Client: Which surface of the target does this nanobody cover? The target is a plasmid stabilization protein from bacteria, and the two starting sequences are these.
Target sequence: MRVEWLPPAIDDLQRLRDFILPHNRLAARRAVQVIKGAVGLLFANPGLGKPVEDLPDYHDLVIPFGSAGYVLRYRIQENIIYILAVRHGKESGFAEGGE
Starting nanobody sequence: QVQLQESGGGLVQAGGSLRLSCAASRSLSDDYVMNWYRQPPGMQRELVATIVFNGLTYYADSVKGRFTISRDRARNTVYLQMNSLKPEDTGVYYCNAANVFRRSSGPYQYWGQGTQVTVSS

This is the structural model for those sequences.
Amino acid sequence: MRVEWLPPAIDDLQRLRDFILPHNRLAARRAVQVIKGAVGLLFANPGLGKPVEDLPDYHDLVIPFGSAGYVLRYRIQENIIYILAVRHGKESGFAEGGE
Amino acid sequence: QVQLQESGGGLVQAGGSLRLSCAASRSLSDDYVMNWYRQPPGMQRELVATIVFNGLTYYADSVKGRFTISRDRARNTVYLQMNSLKPEDTGVYYCNAANVFRRSSGPYQYWGQGTQVTVSS
């Protein structure tokens, strides 16, 4: 089992950090840490997230943080966990054009 | 580039305790999770416990409440405290470091050579 971050997911992580950073540097660091920690748990338990309706092998993991937290979308294929996207719980759904 | 060395295995009676250690030859970045795997006789290797850089842990159902993974960052060492040991805990125990935050270089995983644990009835 291994984990691969796709470029859009890396960009999402940076965007989420940068949204907080001007307001609270400690919270920005903690947000990144909680997301990275949740991915560490996915390595141990790939089934931790909920299956996404109508998207085979796609899963959404809810990550508690503050009032809304984050949702991480990932896919499991051939013993690899692909991290596809990360969004804040109050954001619109994931980009549909990523298909 | 990083060597993992397990120690602390041996023969113990059922109900006994052992503490396994995994020493890394140098510090690993926060991109690595640290794992203990075991391979029972004639079976496939299975994940036993995981510790993430921020202290989060995971345990296989078969060891929950009996095993505790911990880390001493100053010594680059991860431990597995194994209590209330059962004959079915018998196997070779492997330390593993897995990269979960993709980098352009370096290996995805490091493995130790294993340490034997034998639990007699």
């Amino acid at each position: 089992m291994r984990v691969e971050w796709l470029p859009p997911a890396i960009d999402d992580l940076q965007r989420l950090r940068d949204f907080i950073l001007p307001h609270n540097r400690l919270a920005a660091r903690r947000a990144v840490q909680v997301i990275k920690g949740a991915v560490g748990l996915l390595f141990a338990n790939p089934g931790l997230g909920k299956p996404v309706e109508d998207l085979p092998d796609y899963h959404d993991l809810v990550i508690p943080f503050g009032s809304a937290g984050y949702v991480l979308r990932y896919r499991i294929q051939e013993n690899i966990i692909y991290i596809l996207a990360v969004r804040h719980g109050k954001e619109s759904g994931f980009a549909e054009g990523g298909e | 580039q990083v060597q993992l060395q397990e120690s602390g295995g041996g023969l113990v009676q059922a109900g006994g305790s052992l503490r396994l250690s995994c020493a890394a030859s140098r510090s690993l970045s926060d991109d690595y999770v640290m794992n203990w795997y075991r391979q029972p006789p004639g079976m496939q290797r299975e994940l036993v416990a995981t510790i993430v850089f921020n202290g989060l842990t995971y345990y296989a159902d078969s060891v929950k409440g009996r095993f505790t993974i911990s880390r001493d960052r100053a010594r680059n060492t991860v431990y597995l405290q194994m209590n209330s040991l059962k004959p079915e805990d018998t196997g070779v125990y492997y330390c593993n470091a897995a990269n979960v935050f993709r980098r352009s270089s370096g290996p995805y995983q490091y493995w130790g050579q294993g340490t034997q644990v034998t639990v007699s009835s």

Consultant: It covers a helical stretch of the target, Q33 to A44, and the neighbouring strand residues R2 to W5. Much of this surface is greasy (V39, L41, F43, A44), two glycines (G37 and G40) leave room for close approach, and K36 adds a positive charge. The nanobody meets it with three loops. In CDR1, D31 forms a salt bridge with the target's K36, and V33 lies against G40 and F43. In CDR2, V52 and L56 rest on the G37 to L41 face, F53 sits over Q33, K36 and G37, and T50 and Y58 reach A44, as does L47 from the framework. In CDR3, A98 and V100 meet F43, F101 covers W5, K36 and V39, R102 pairs with E4, and Y108 touches R2 and E4. All of this, including every verdict on binding below, comes from computed models and not from laboratory measurement.

Client: Start with CDR3. What does N99->G do, swapping an asparagine for a glycine?

Consultant: The mutation is predicted to impair binding severely, so the incumbent stays as it was. The nanobody's N99 makes no lasting contact with the target, and the model can't place G99 reliably. With no contact to lose, the contacts don't explain the drop.

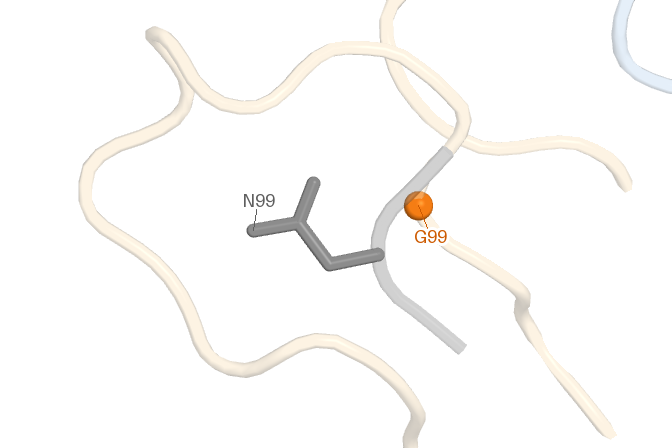
N99->G in close-up, with the old side chain gray and the new one orange; target residues would be blue, but none is close enough to be drawn. Here and below, any dashes link polar atoms that lie close in one sampled model; a bond that most other predictions lack is treated as absent in the text.

Client: And N99->G together with S104->G, also in CDR3?

Consultant: This pair is predicted to weaken binding by a large margin, and the incumbent is kept. S104, like N99, has no lasting contact with the target, and neither glycine is placed with any certainty. N99->G falls just as far by itself, so this step says little about S104->G, and again the contacts offer no reason.

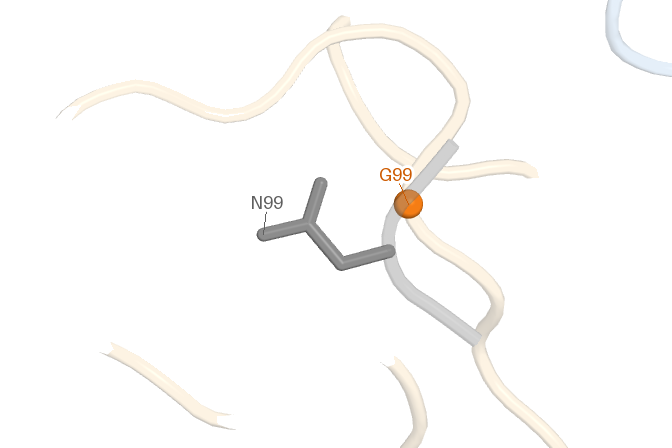
Close-up of N99->G from the step that also carries S104->G, with no target residue near enough to be drawn.

Client: Now CDR2. V52 faces the target's G37, G40 and L41. What about V52->T?

Consultant: Binding is predicted to stay about the same, so V52 remains in the incumbent. T52 touches the same three target residues. Elsewhere, the nanobody's D30 gains a salt bridge with K36, and V100 now reaches G40. Threonine is close to valine in size, which probably lets it fill the same space.

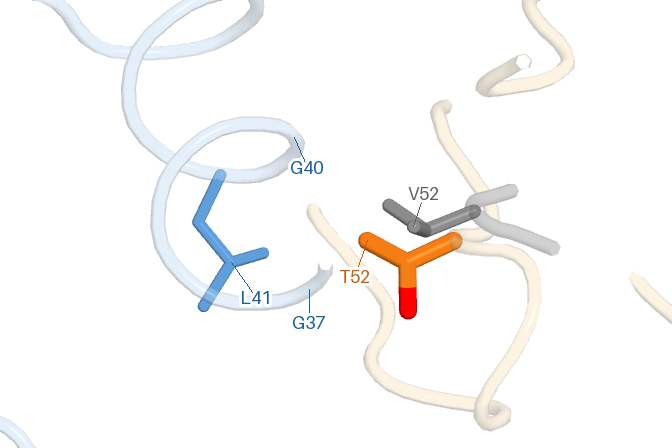
V52->T beside the target's G37, G40 and L41.

Client: The next step combines V33->K in CDR1, T50->L in CDR2 and N99->I in CDR3. How does it fare?

Consultant: The trio is predicted to bind far worse, and none of it is carried forward. In the incumbent, V33 lies against the target's G40 and F43, T50 touches A44, and N99 touches nothing for long. The variant has no dependable pose, so its new contacts can't be read. A charged lysine is a likely misfit beside greasy F43, but the step can't separate the three mutations.

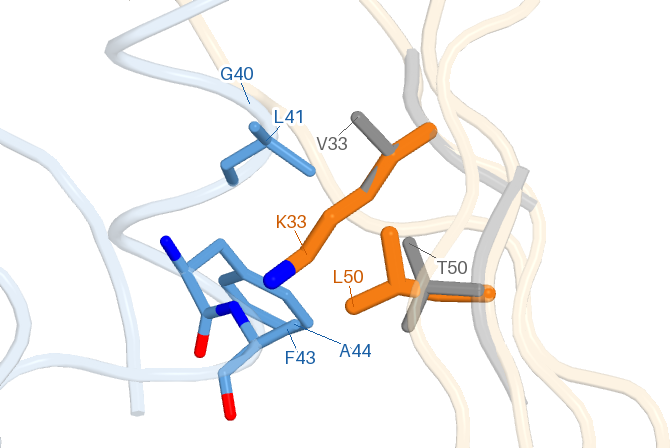
V33->K and T50->L, the variant laid onto the earlier design's pose, with the target's G40, L41, F43 and A44.

Client: Then L56->F and Y58->L in CDR2, with F101->L in CDR3?

Consultant: Together they are predicted to diminish binding greatly, and the incumbent is unchanged. Before the change, L56 rests on the target's G37 and L41, Y58 on A44 and N45, and F101 on W5, K36 and V39. The model is unsure where any of the replacements goes. Two of the three swaps remove an aromatic ring, which may cost contact area, though this step can't say which mutation matters.

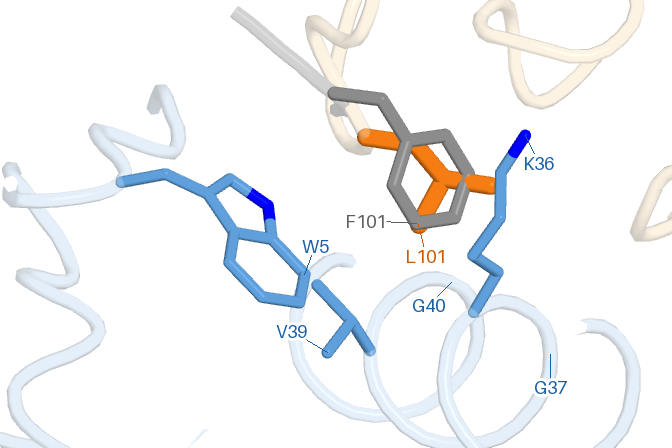
F101->L, the variant laid onto the earlier design's pose, with the target's W5, K36, G37, V39 and G40.

Client: What if F101->L is made alone?

Consultant: By itself it is predicted to impair binding severely, so F101 stays. This isolates the position: losing the phenylalanine is enough for a large drop. F101 covers W5, K36 and V39 on the target, while L101 has no reliable placement. The likely reason is that leucine is smaller and lacks the flat ring that can lie against W5.

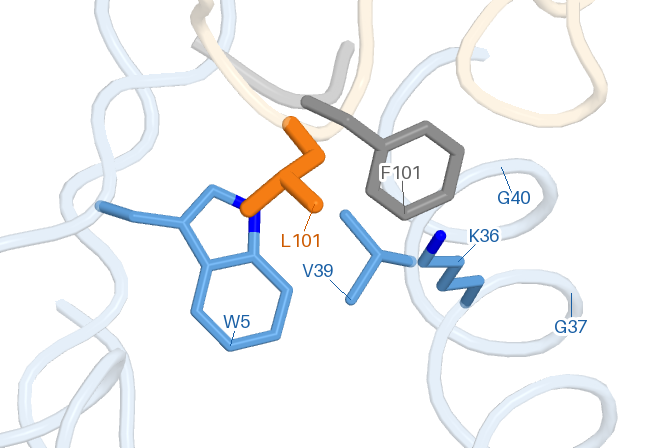
F101->L alone, near the target's W5, K36, G37, V39 and G40.

Client: Next, F53->L in CDR2 with V100->F in CDR3?

Consultant: The pair is predicted to bind much worse, and the incumbent holds. F53 sits over the target's Q33, K36 and G37. V100 lies against V3 and F43, and its backbone hydrogen-bonds to W5. Neither new side chain can be located with confidence. Phenylalanine is much larger than valine and may not fit at 100, but the loss of F53 could matter as much.

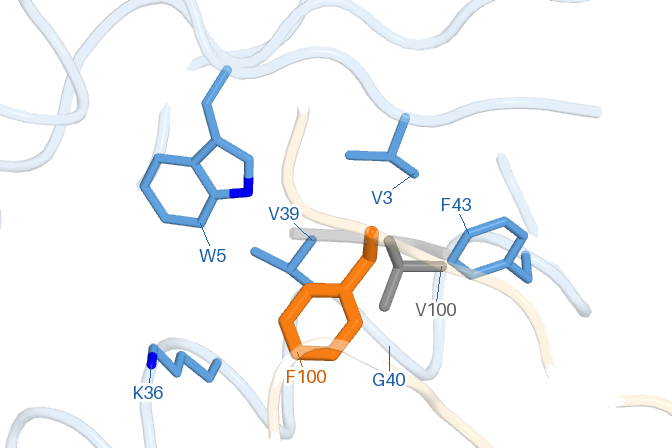
V100->F, with the target's V3, W5, K36, V39, G40 and F43.

Client: V33 in CDR1 faces G40 and F43. What does V33->I do?

Consultant: It is predicted to weaken binding, plainly but without the collapse seen in other steps, and V33 is retained. I33 still touches the target's G40 and F43, so the contact list shows no loss. Isoleucine is one carbon larger than valine, and that extra bulk may be slightly too much here.

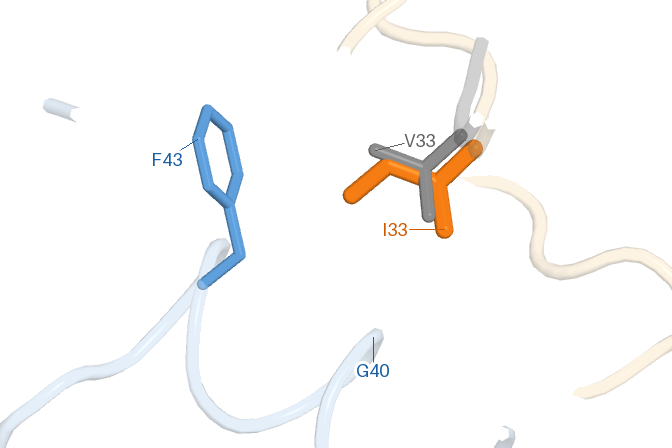
V33->I against the target's G40 and F43.

Client: Now a triple: V52->T in CDR2, with N99->G and Q109->E in CDR3?

Consultant: The combination is predicted to improve binding, and all three mutations enter the incumbent. T52 keeps the target's G37 and L41 but not G40, G99 just grazes V3 and F43, and E109 gives up the hydrogen bond that Q109's side chain made to the backbone of M1. D30 gains a salt bridge with K36 and also touches Q33. Against that, T50 loses A44, F53 loses K36, and Y58 loses N45. The opposite charges of D30 and K36 may help, but V52->T alone gained that salt bridge with no clear benefit. N99->G alone looked harmful, so the gain belongs to the set, and the contacts don't settle why.

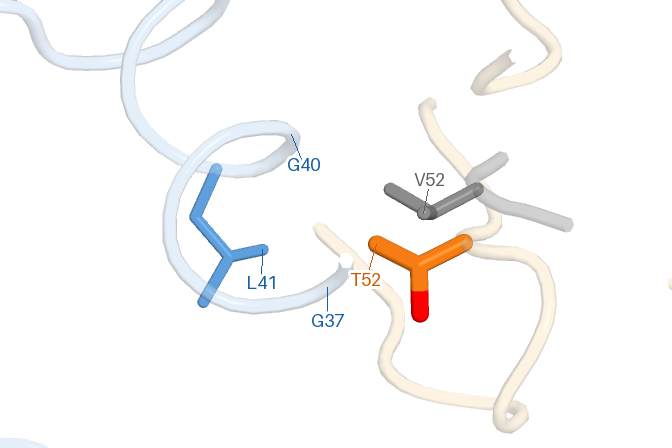
V52->T from the triple mutant, with the target's G37, G40 and L41.

Client: On that new incumbent, what about A98->L in CDR3, where the alanine meets F43?

Consultant: It is predicted to diminish binding drastically, so A98 stays. The alanine rests on the target's F43, whereas L98 can't be placed reliably. Leucine is greasy too, so size is the likelier problem: there may be no room for a bigger side chain.

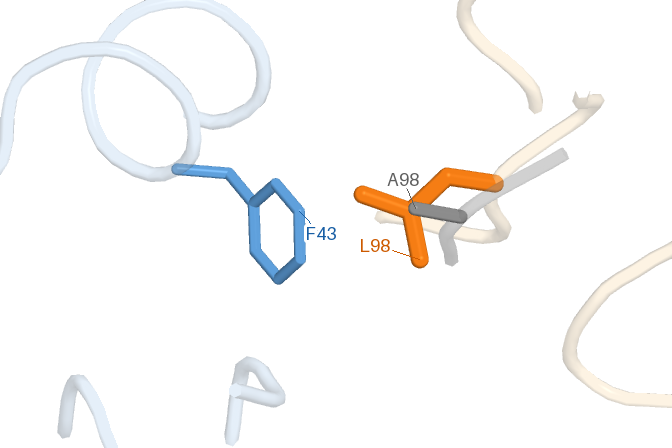
A98->L near the target's F43.

Client: And N54->D in CDR2 with V100->R and Y108->F in CDR3?

Consultant: This set is predicted to bind far worse, and the incumbent is untouched. N54 only grazes the target's Q33, V34 and G37. V100 now lies against K36, V39, G40 and F43, with its backbone still bonded to W5, and Y108 touches R2 and hydrogen-bonds to E4. The variant's pose is too uncertain to read. Arginine at 100 would bring a positive charge towards K36, a plausible source of repulsion, but no single mutation can be blamed.

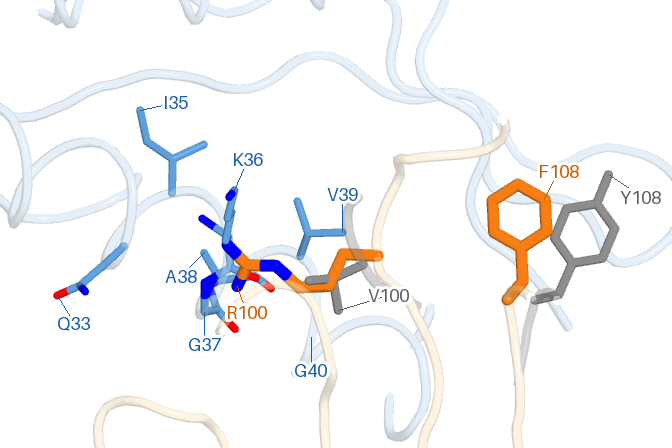
V100->R and Y108->F, the variant laid onto the earlier design's pose, with the target's Q33, I35, K36, G37, A38, V39 and G40.

Client: L56 in CDR2 now rests on L41 alone. What happens with L56->D?

Consultant: Binding is predicted to suffer a large loss, and L56 is kept. D56 makes no lasting contact with the target, and D30 also loses its contact with Q33. Here the contacts fit the verdict: a charged aspartate is a poor partner for greasy L41, where leucine suits it well.

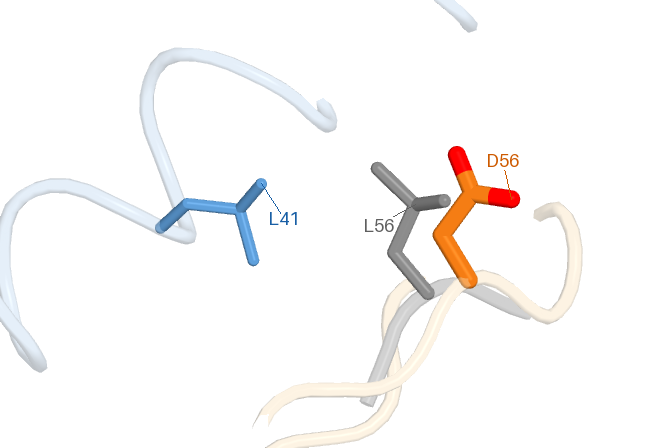
L56->D near the target's L41.

Client: G106 in CDR3 doesn't touch the target. Does G106->S matter?

Consultant: It is predicted to strengthen binding, and S106 joins the incumbent. Neither the glycine nor the serine has a lasting contact with the target, and no other contact changes. Serine is usually less flexible than glycine, so a steadier loop is possible, but the contacts don't show it.

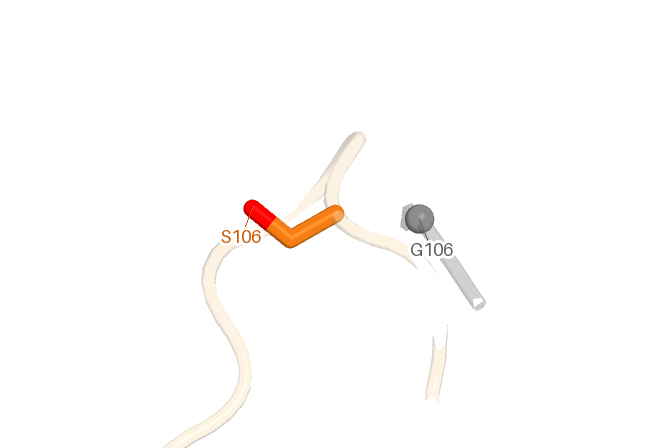
G106->S, with no target residue close enough to be drawn.

Client: Then D31->V in CDR1 with Y108->Q in CDR3?

Consultant: The two together are predicted to impair binding badly, so both original residues remain. D31 holds a salt bridge with the target's K36, and Y108 touches R2 and hydrogen-bonds to E4. Neither replacement has a trustworthy position. Valine carries no charge to pair with K36, which probably hurts, though the share due to Y108->Q is unknown.

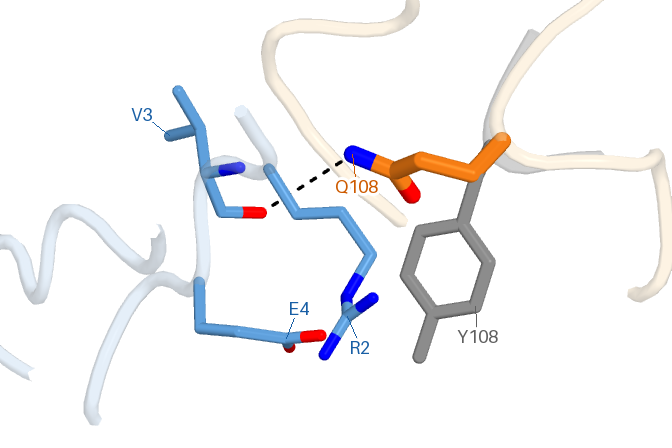
Y108->Q, with the target's R2, V3 and E4.

Client: What about Y58->H in CDR2 combined with S104->G in CDR3?

Consultant: The pair is predicted to boost binding, and both mutations are carried forward. H58 rests on the target's A44 just as Y58 did, and position 104 has no lasting contact before or after. V100 even loses its touch on F43. The contacts therefore don't explain the gain, and neither mutation can claim it.

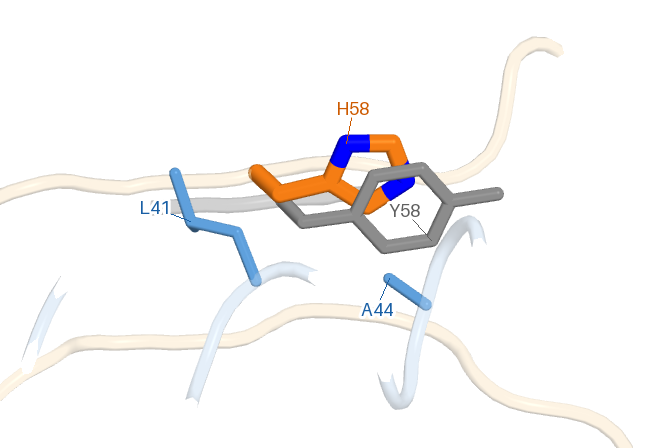
Y58->H, with the target's L41 and A44.

Client: Now T52->Q in CDR2 with R103->N in CDR3, where R103 sits near K36?

Consultant: This is predicted to weaken binding greatly, and the incumbent keeps T52 and R103. On paper it looks attractive: Q52 still touches G37 and L41, its side chain adds a hydrogen bond to the backbone of G37, and N103 removes a positive charge close to the target's K36. But D30 loses its hydrogen bond to Q33, and F101 loses I10. The longer glutamine may disturb its neighbours, though the step can't separate the two mutations.

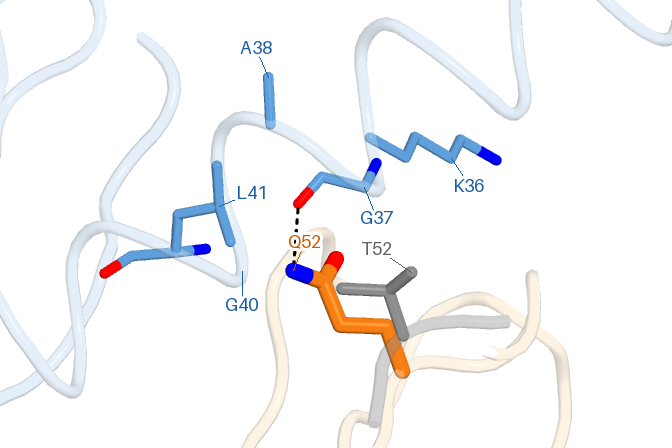
T52->Q, with the target's K36, G37, A38, G40 and L41.

Client: And G99->R in CDR3?

Consultant: Binding is predicted to be about unchanged, so G99 stays. R99 only grazes V3, E4 and F43, much as the glycine grazed V3 and F43. D30 gains a contact with K36 but loses its hydrogen bond to Q33, while Y108 gains one to R2. Arginine's charge could suit E4, but so light a touch probably adds little.

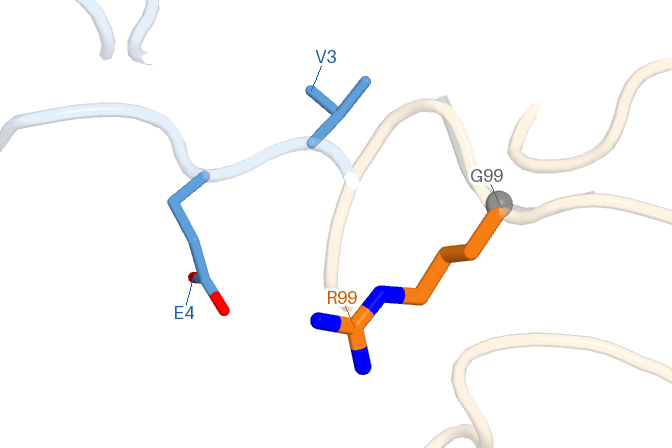
G99->R, with the target's V3 and E4.

Client: What about D31->Y in CDR1, T52->I in CDR2 and A98->G in CDR3 together?

Consultant: The three are predicted to bind far worse, and the incumbent stands. D31 pairs with the target's K36, T52 touches G37 and L41, and A98 rests on F43. The model gives no firm position for any replacement. Tyrosine lacks the negative charge that K36 attracts, a likely cost, but the other two changes may contribute.

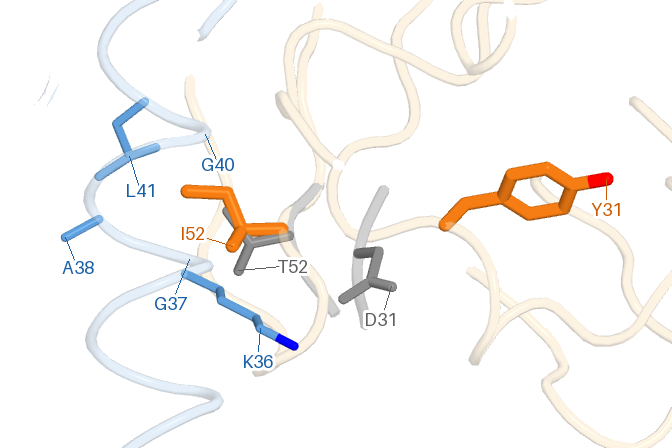
T52->I and D31->Y, the variant laid onto the earlier design's pose, with the target's K36, G37, A38, G40 and L41.

Client: Which design comes out best overall?

Consultant: It is the current incumbent, carrying V52->T, Y58->H, N99->G, S104->G, G106->S and Q109->E. It is predicted to bind far better than the starting nanobody, and its modelled interface is confident.
Best design sequence: QVQLQESGGGLVQAGGSLRLSCAASRSLSDDYVMNWYRQPPGMQRELVATITFNGLTHYADSVKGRFTISRDRARNTVYLQMNSLKPEDTGVYYCNAAGVFRRGSSPYEYWGQGTQVTVSS

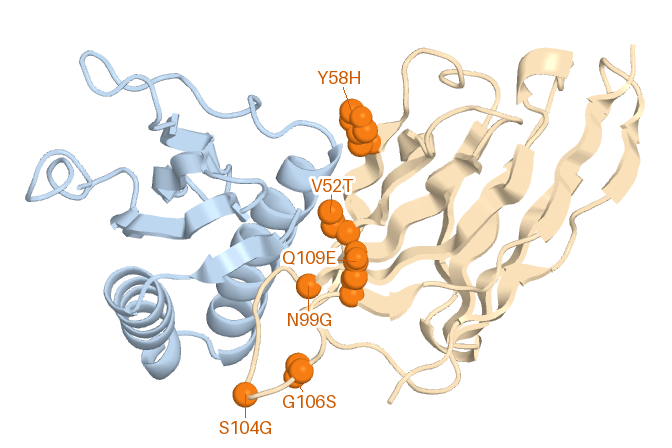
The whole final complex, with the target pale blue, the binder pale orange and the side chains that differ from the start shown as orange spheres.

Client: So what does this target want from a binder?

Consultant: The predictions favor a snug, greasy core with acids at its edge. The clearest evidence comes from mutations made alone. Position 101 wants phenylalanine against W5 and K36, since leucine is not enough. Position 56 wants a greasy leucine on L41, not an acid. Position 98 wants a side chain as small as alanine beside F43, and 33 prefers valine there to the larger isoleucine.

Other advice is less certain because mutations came together. Keeping D31, and D30 beside it, gives K36 negative partners; both replacements of D31 sit in failed sets. Valine at 100 and tyrosine at 108, which meets R2 and E4, also look worth keeping. At 52, valine and threonine are nearly interchangeable alone, while glutamine and isoleucine appear only in sets that fail. Histidine at 58 keeps the contact with A44.

Avoid extra bulk at tight spots and charge on the greasy face. Treat position 99 with care, since glycine there looks harmful alone yet belongs to the best design. And don't judge by contacts only: G106->S is predicted to help without touching the target at all.